Designing a minibinder for an AraC-type arabinose-binding domain

The target is an AraC-type arabinose-binding/dimerisation domain-containing protein from Actinomycetes.

Target sequence: MARISPDTPELVDEGIVEVRTAELGGYTVDFLTIKQQFDMSDMLRGLPGDQCHCPHWGVVTRGAMTVRYADHEETARTGDVYYMPPGHVPAFEVGTQLIMFSPTEDVQATDEAIKRNLAALQGA

Starting binder sequence: MSLLERFRELAKEVVEILLENEDLSEEDMKKIRELFELMREIDRKAEESGNEEEIAKALLGSH

Co-folded model of the target and the binder:
Amino acid sequence: MARISPDTPELVDEGIVEVRTAELGGYTVDFLTIKQQFDMSDMLRGLPGDQCHCPHWGVVTRGAMTVRYADHEETARTGDVYYMPPGHVPAFEVGTQLIMFSPTEDVQATDEAIKRNLAALQGA
Amino acid sequence: MSLLERFRELAKEVVEILLENEDLSEEDMKKIRELFELMREIDRKAEESGNEEEIAKALLGSH
């Protein structure tokens, strides 16, 4: 394999975020572009502590991400390499772009929660 | 160089490779696999010592 293309992965355009996704070597690689300001707390509702428990690694290529933990926050800015251990809720500056590596097995619960909560918000 | 310095350098290299949107060479795939091995090693060491948050902060404290 060896390519990332616009037709793979699927682009999700909810007016909030665009995501391109590929799987490489047991990791899910996400290319995210943030279109509106939000934090993920509404999307993570239902997970333990309403937090993401998948570890994420990556690089912020534009903008900034502030990551909330139970008792503190950290901010990753353009050019920063980051690691988000389990128990986090990210919030993004509008226009932020980043690449995120997640173990494919571990990220599925987070993806399912996001899908459920997006569907609920659209149905409300 | 330290494990975190290796990770930071390699992560930036891999991200540049991925952003080019070209076919990945075998050399490119080798770097990507090396990055993933580092990620697994850092996770293992962090879990053993319980210092995941310190690791996360250390990565952000350097440019």
């Amino acid at each position: 394999m060896a390519r990332i293309s616009p037709d793979t992965p699927e682009l999700v355009d909810e007016g909030i975020v665009e995501v391109r996704t590929a799987e490489l070597g047991g990791y899910t690689v996400d290319f995210l572009t943030i279109k509106q300001q939000f934090d993920m707390s509404d999307m993570l509702r239902g997970l333990p502590g309403d937090q993401c428990h998948c570890p994420h690694w990556g690089v912020v290529t534009r903008g900034a991400m502030t990551v909330r933990y139970a008792d503190h926050e950290e901010t990753a800015r353009t050019g920063d390499v980051y690691y988000m251990p389990p128990g986090h809720v990210p919030a993004f500056e509008v226009g932020t772009q980043l690449i995120m590596f997640s173990p494919t097995e571990d990220v599925q619960a987070t993806d399912e929660a996001i899908k459920r909560n997006l569907a609920a918000l659209q149905g409300a | 160089m330290s494990l975190l310095e290796r990770f930071r350098e390699l992560a930036k290299e891999v991200v540049e490779i991925l952003l080019e949107n070209e076919d990945l060479s075998e050399e490119d795939m080798k770097k990507i696999r090396e990055l993933f091995e580092l990620m697994r090693e850092i996770d293992r060491k962090a879990e053993e010592s319980g210092n995941e948050e310190e690791i996360a902060k250390a990565l952000l404290g350097s440019h």

Every structure described here, and every gain, loss or lack of change in binding, is a computational estimate rather than a measurement.

Q: What is I55A, in the binder's third helix, likely to do to binding?

A: Likely diminish it, so the starting sequence remains the working design. I55 rests against the target's Y83. Alanine still reaches that ring, but the binder's E52 no longer does. A lone methyl group probably gives the tyrosine too little nonpolar cover.

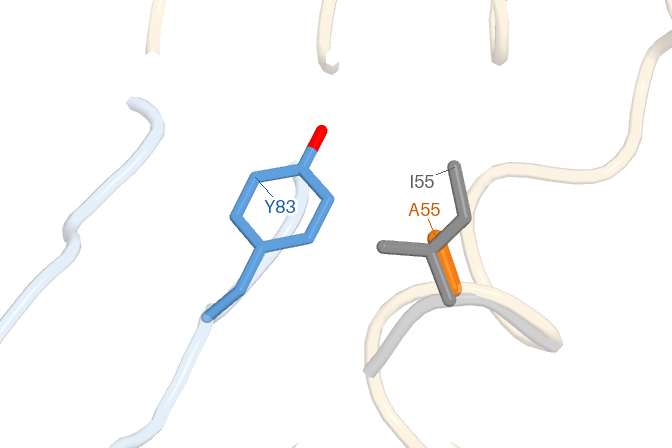
I55A beside the target's Y83, with the old side chain gray, the new one orange and target residues blue. Only one of the repeated predictions is pictured each time, with dashes for its possible hydrogen bonds; some don't hold up in repeat predictions, and the text doesn't count them.

Q: Does A11G/R40M improve the fit with the target?

A: No, predicted binding is far worse, and the pair is dropped. A11, in the first helix, sits against the target's V81, while R40, in the second, grazes the target's G25 and Y27. The new design cannot be placed reliably, so its contacts are unknown. Glycine removes a methyl group and tends to loosen helices, a plausible cause, though R40M may also contribute.

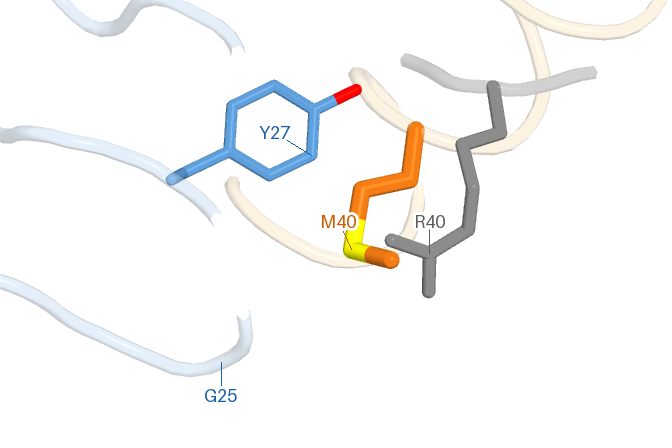
R40M with the target's G25 and Y27.

Q: Which is predicted to bind more tightly, L24N/E53R or the working design?

A: Neither; they look equivalent, and the working design stands. The binder's loop residue L24 lies against the target's A2 and shares a backbone hydrogen bond with it, whereas asparagine only brushes the target's A2, R3 and I4. In the third helix, E53 touches the target's H72 but sits near the like-charged D71. Arginine turns that repulsion into a salt bridge and also reaches the target's Y69. A gain may offset a loss, or both swaps may matter little.

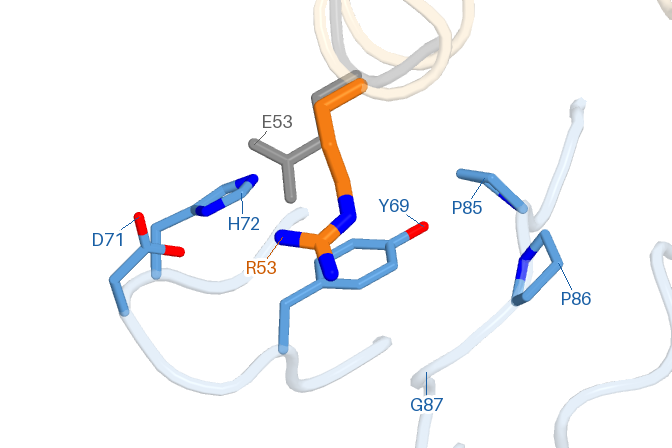
E53R with the target's Y69, D71 and H72 among the residues drawn.

Q: What happens to binding in the N21G design?

A: It likely stays put, and the swap is not kept. N21, in the loop after the first helix, only skims the target's I4, and glycine passes just as lightly by the target's R3 and S5. This side chain seems to contribute little.

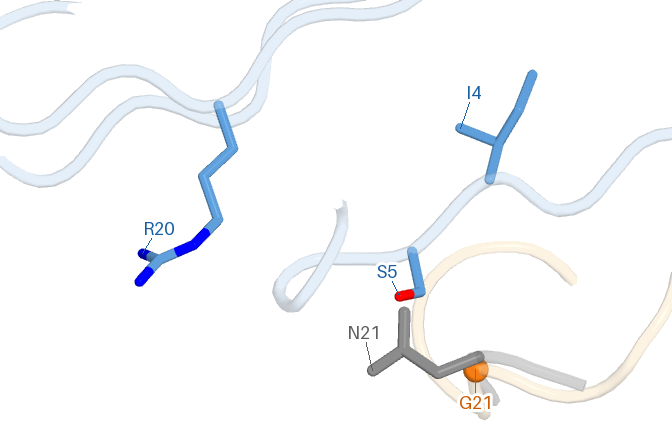
N21G with the target's I4, S5 and R20.

Q: How is L18I/R40Y likely to affect binding?

A: It likely weakens it, so both swaps are discarded. L18, in the first helix, meets the target's F31 and F101; isoleucine keeps those partners and adds the target's I4. Tyrosine at 40 only grazes the target's Y27 and gives up arginine's faint touch on G25. These contacts do not explain the drop. Isoleucine's branching may suit the helix less well, but neither swap is tested alone.

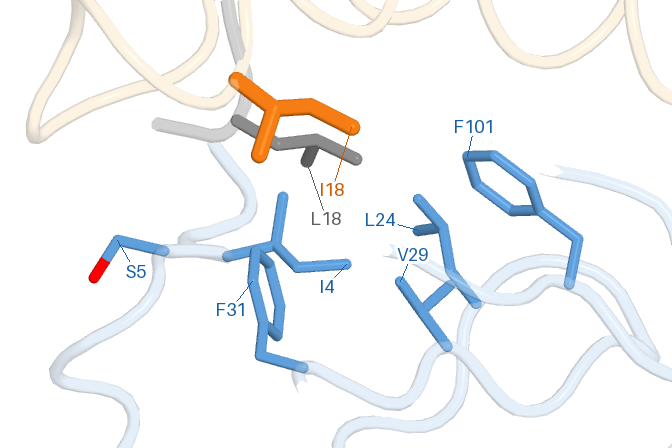
L18I with nearby target residues, including I4, F31 and F101.

Q: Does F7A make the binder a better match for the target?

A: Yes, predicted binding improves, and this becomes the working design. F7, in the first helix, lies against the target's W57 and V81, while alanine touches only W57. Elsewhere the binder's V14 gains the target's F101, and the binder's L19 loses the target's I99. Removing a ring usually sacrifices buried surface, so the gain suggests that phenylalanine crowds this spot and that the helix settles better without it.

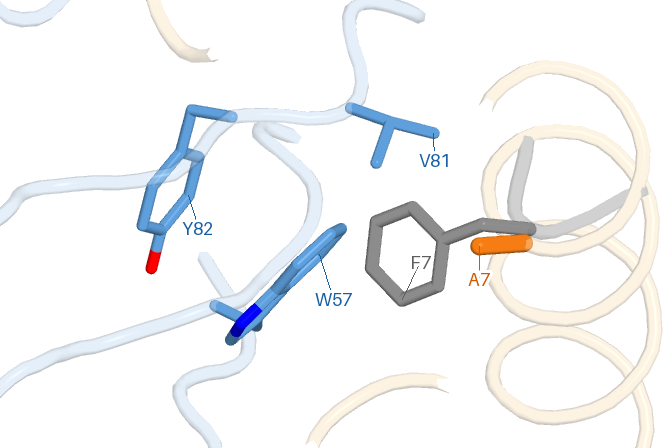
F7A with the target's W57, V81 and Y82.

Q: Between M39F/I55V and the working design, which should bind more tightly?

A: M39F/I55V, by prediction, and both swaps join F7A in the working design. M39, in the second helix, sits among the target's Y27, W57 and F101. Phenylalanine keeps those partners, and its rigid ring may fill this aromatic cluster better than a flexible methionine. Valine at 55 stays on the target's Y83, offering more nonpolar surface than the earlier alanine. The gain comes although the binder's A7 leaves W57 and its V14 and L35 leave F101. Neither swap can take sole credit.

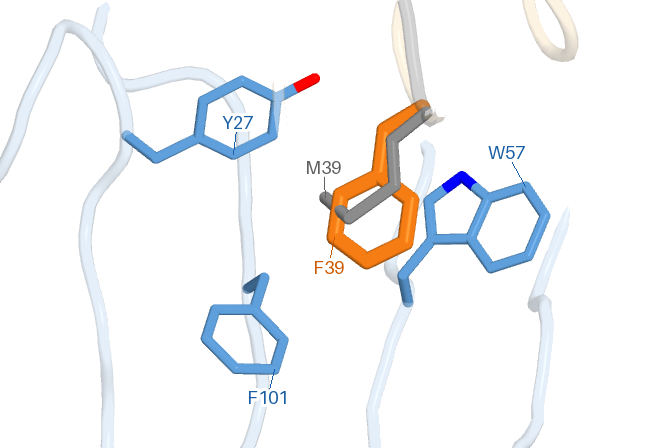
M39F with the target's Y27, W57 and F101.

Q: What becomes of binding with R40V/E52L?

A: It likely falls a long way, and the pair is rejected. R40 now lies along the target's Y27, which the short valine scarcely reaches. At 52, in the third helix, glutamate touches the target's P85, while leucine meets Y83 instead. Farther off, the binder's V15 and L19 lose the target's F101 and F31 respectively, and the binder's L24 loses its backbone hydrogen bond to the target's A2. The pair seems to disturb how the whole binder sits.

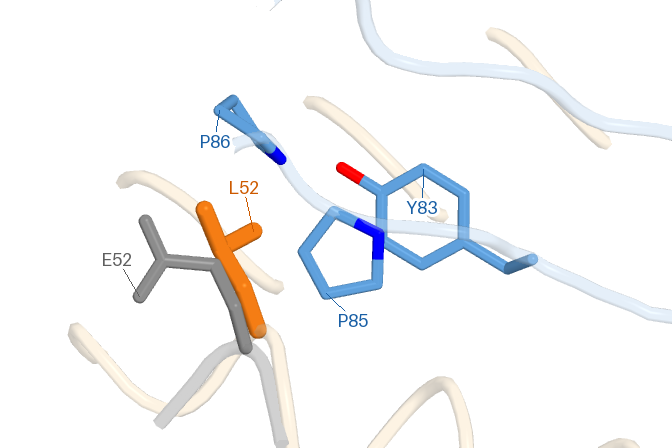
E52L with the target's Y83, P85 and P86.

Q: What is L35M likely to do to binding?

A: Likely nothing, so leucine stays. L35, in the second helix, has no consistent target partner in the working design. The longer methionine reaches the target's F101, and the binder's A7 regains the target's W57. Both aromatic residues already have other binder side chains against them, which may be why the additions bring no clear benefit.

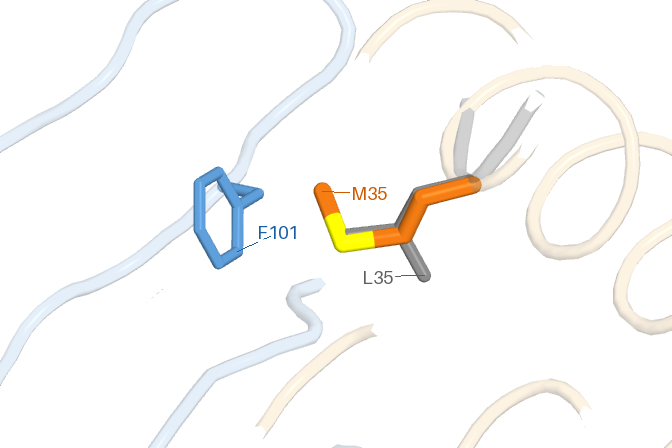
L35M with the target's F101.

Q: Does F39S/R40K improve complementarity at the interface?

A: No, modelled binding worsens sharply, and the working design is unchanged. Serine hydrogen-bonds to the target's W57 and touches its Y83, but abandons phenylalanine's contacts with Y27 and F101. Lysine keeps arginine's charge without keeping its hold on Y27. The binder shifts position: its L4 leaves the target's W57, its R8 and A11 leave the target's V81, and A11, V14 and V15 find new partners. A hydrogen bond is probably a poor trade for a buried ring, though lysine may share the blame.

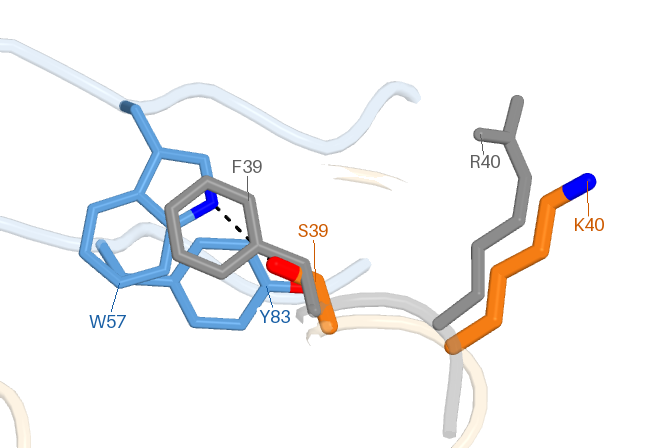
F39S/R40K with the target's W57 and Y83, the old binder laid onto the new pose.

Q: Compare L4S/E22Q with the working design: which is expected to bind more tightly?

A: The working design, by a wide margin, so it stays. L4, early in the first helix, rests on the target's W57, and the small, polar serine loses that contact. In the loop, glutamine gives up E22's salt bridge with the target's R3, instead making a backbone hydrogen bond with the target's I4 and touching S5 and P6. The binder's D43 gains a hydrogen bond to the target's Y83, but its L24 loses the target's A2 and I4, and its L59 loses Y82. Either the lost nonpolar cover or the lost charge pair could be responsible.

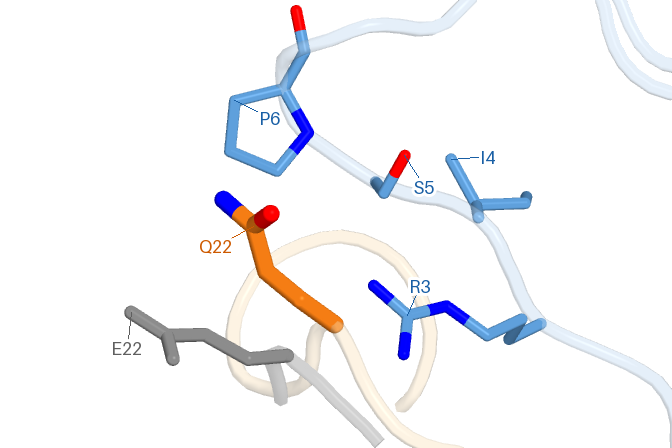
E22Q with the target's R3, I4, S5 and P6.

Q: What happens to binding in the R8F design?

A: It likely goes down, and arginine is retained. Both side chains lie against the target's V81 from the first helix. With phenylalanine, the binder's K12 gains a hydrogen bond to the backbone of the target's G79, but the binder's L4 comes off the target's W57. Arginine's flexible stem may cover V81 well enough, while a stiff ring may nudge the start of the helix away.

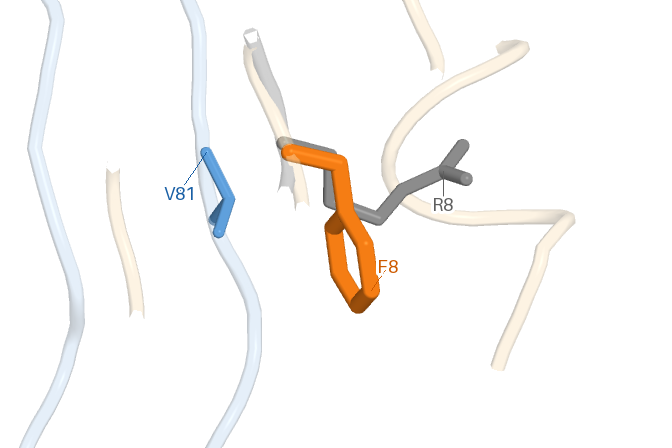
R8F with the target's V81.

Q: What effect is E47R likely to have on binding?

A: It likely enhances it, and the swap enters the working design. Neither glutamate nor arginine at this second-helix position makes lasting contact with the target, so contacts do not explain the gain. Reversing the charge might suit an acidic target at long range, or steady the binder's own fold.

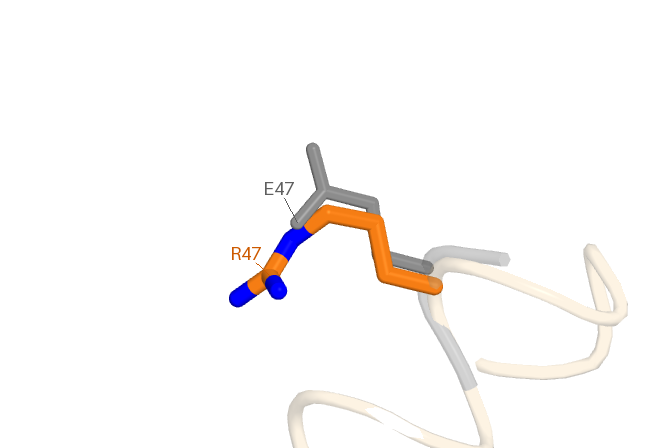
E47R, with no target residue close enough to be drawn.

Q: Does E52Y/H63N give a better fit at the interface?

A: No, computed binding worsens, and neither swap is kept. Tyrosine preserves E52's contact with the target's P85 and adds Y83. At the binder's end, neither H63 nor asparagine holds on to the target. The binder's L19 and L60 also gain the target's I99 and E74 respectively, so the contacts leave the decline unexplained. Like the earlier leucine, a less polar residue at 52 accompanies a loss, though again with a second swap present.

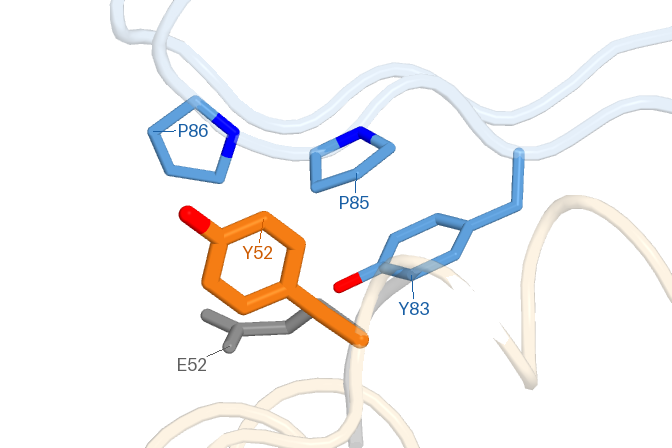
E52Y with the target's Y83, P85 and P86.

Q: Which is modelled to bind more tightly, E53F or the working design?

A: Neither; they come out about even, and glutamate stays. Phenylalanine removes the like-charge pairing with the target's D71, keeps the contact with H72 and adds Y69 and P85. Together with the earlier arginine result, this suggests a tolerant position, where even attractive-looking chemistry makes little difference.

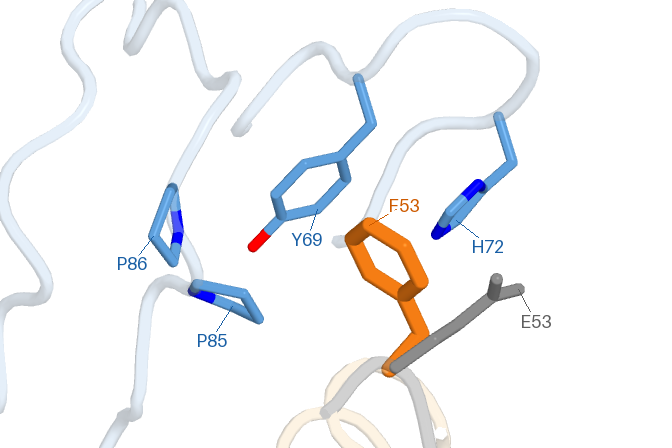
E53F with the target's Y69, H72, P85 and P86.

Q: Where does binding go with F39T?

A: Likely down, so phenylalanine remains. Threonine touches the target's W57 but no longer reaches Y27 or F101. The binder's A7 picks up W57 and its V14 and L35 pick up F101, while its L4 loses W57 and its R40 loses a hydrogen bond to the backbone of the target's G25. This lone swap supports the idea that the aromatic cluster needs a large nonpolar side chain, for which neighbours cannot fully substitute.

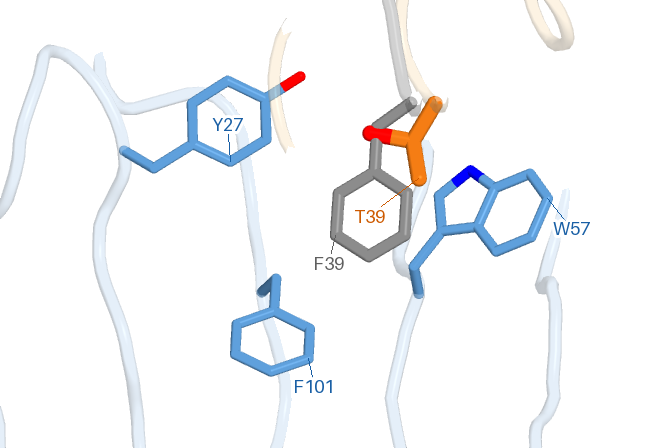
F39T with the target's Y27, W57 and F101.

The best design overall carries F7A/M39F/E47R/I55V. It is predicted to bind far better than the starting design, with a confidently modelled interface.

Final binder sequence: MSLLERARELAKEVVEILLENEDLSEEDMKKIRELFELFREIDRKARESGNEEEVAKALLGSH

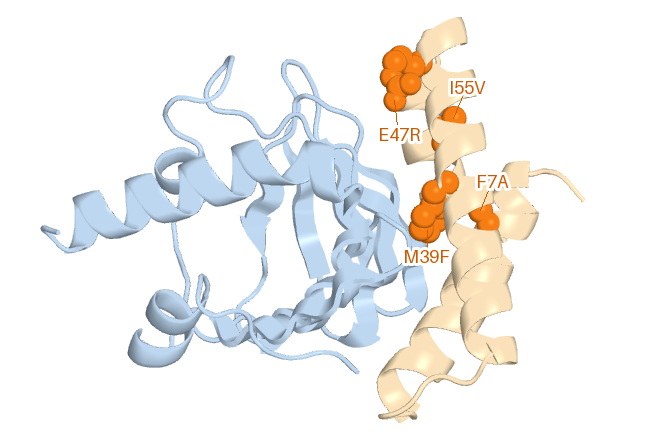
The whole final complex, with the target pale blue, the binder pale orange and the side chains that differ from the start as orange spheres.

Q: What does this target want from a binder?

A: The predictions favor close nonpolar cover of its aromatic-rich strands. The binder's F39 spans the target's Y27, W57 and F101, and a large hydrophobic side chain does best there. Around it, the binder's F36 covers the target's L24, Y27 and F101, the binder's L4 and I42 meet W57, and its V15, L18 and L19 cover the patch formed by the target's F31, V59, I99 and F101. The binder's R8, A11 and K12 gather on the target's V81, and its V55, A56 and L59 on Y83. Many of these positions are never varied, so their importance is inferred from the structure.

The predictions also favor a small residue at binder position 7, arginine over phenylalanine at 8, more bulk than alanine at 55, and arginine at 47, away from the interface. R40, which lies along the target's Y27 and hydrogen-bonds to the G25 backbone, looks worth keeping: every design replacing it fares worse, although each carries another swap. The same caveat applies to keeping the binder's L4, A11, L18, E22 and E52. Positions 21, 35 and 53 appear forgiving.

The things to avoid, by these predictions, are small polar residues at 39, aromatic rings at 7 and 8, and the assumption that an extra contact means tighter binding.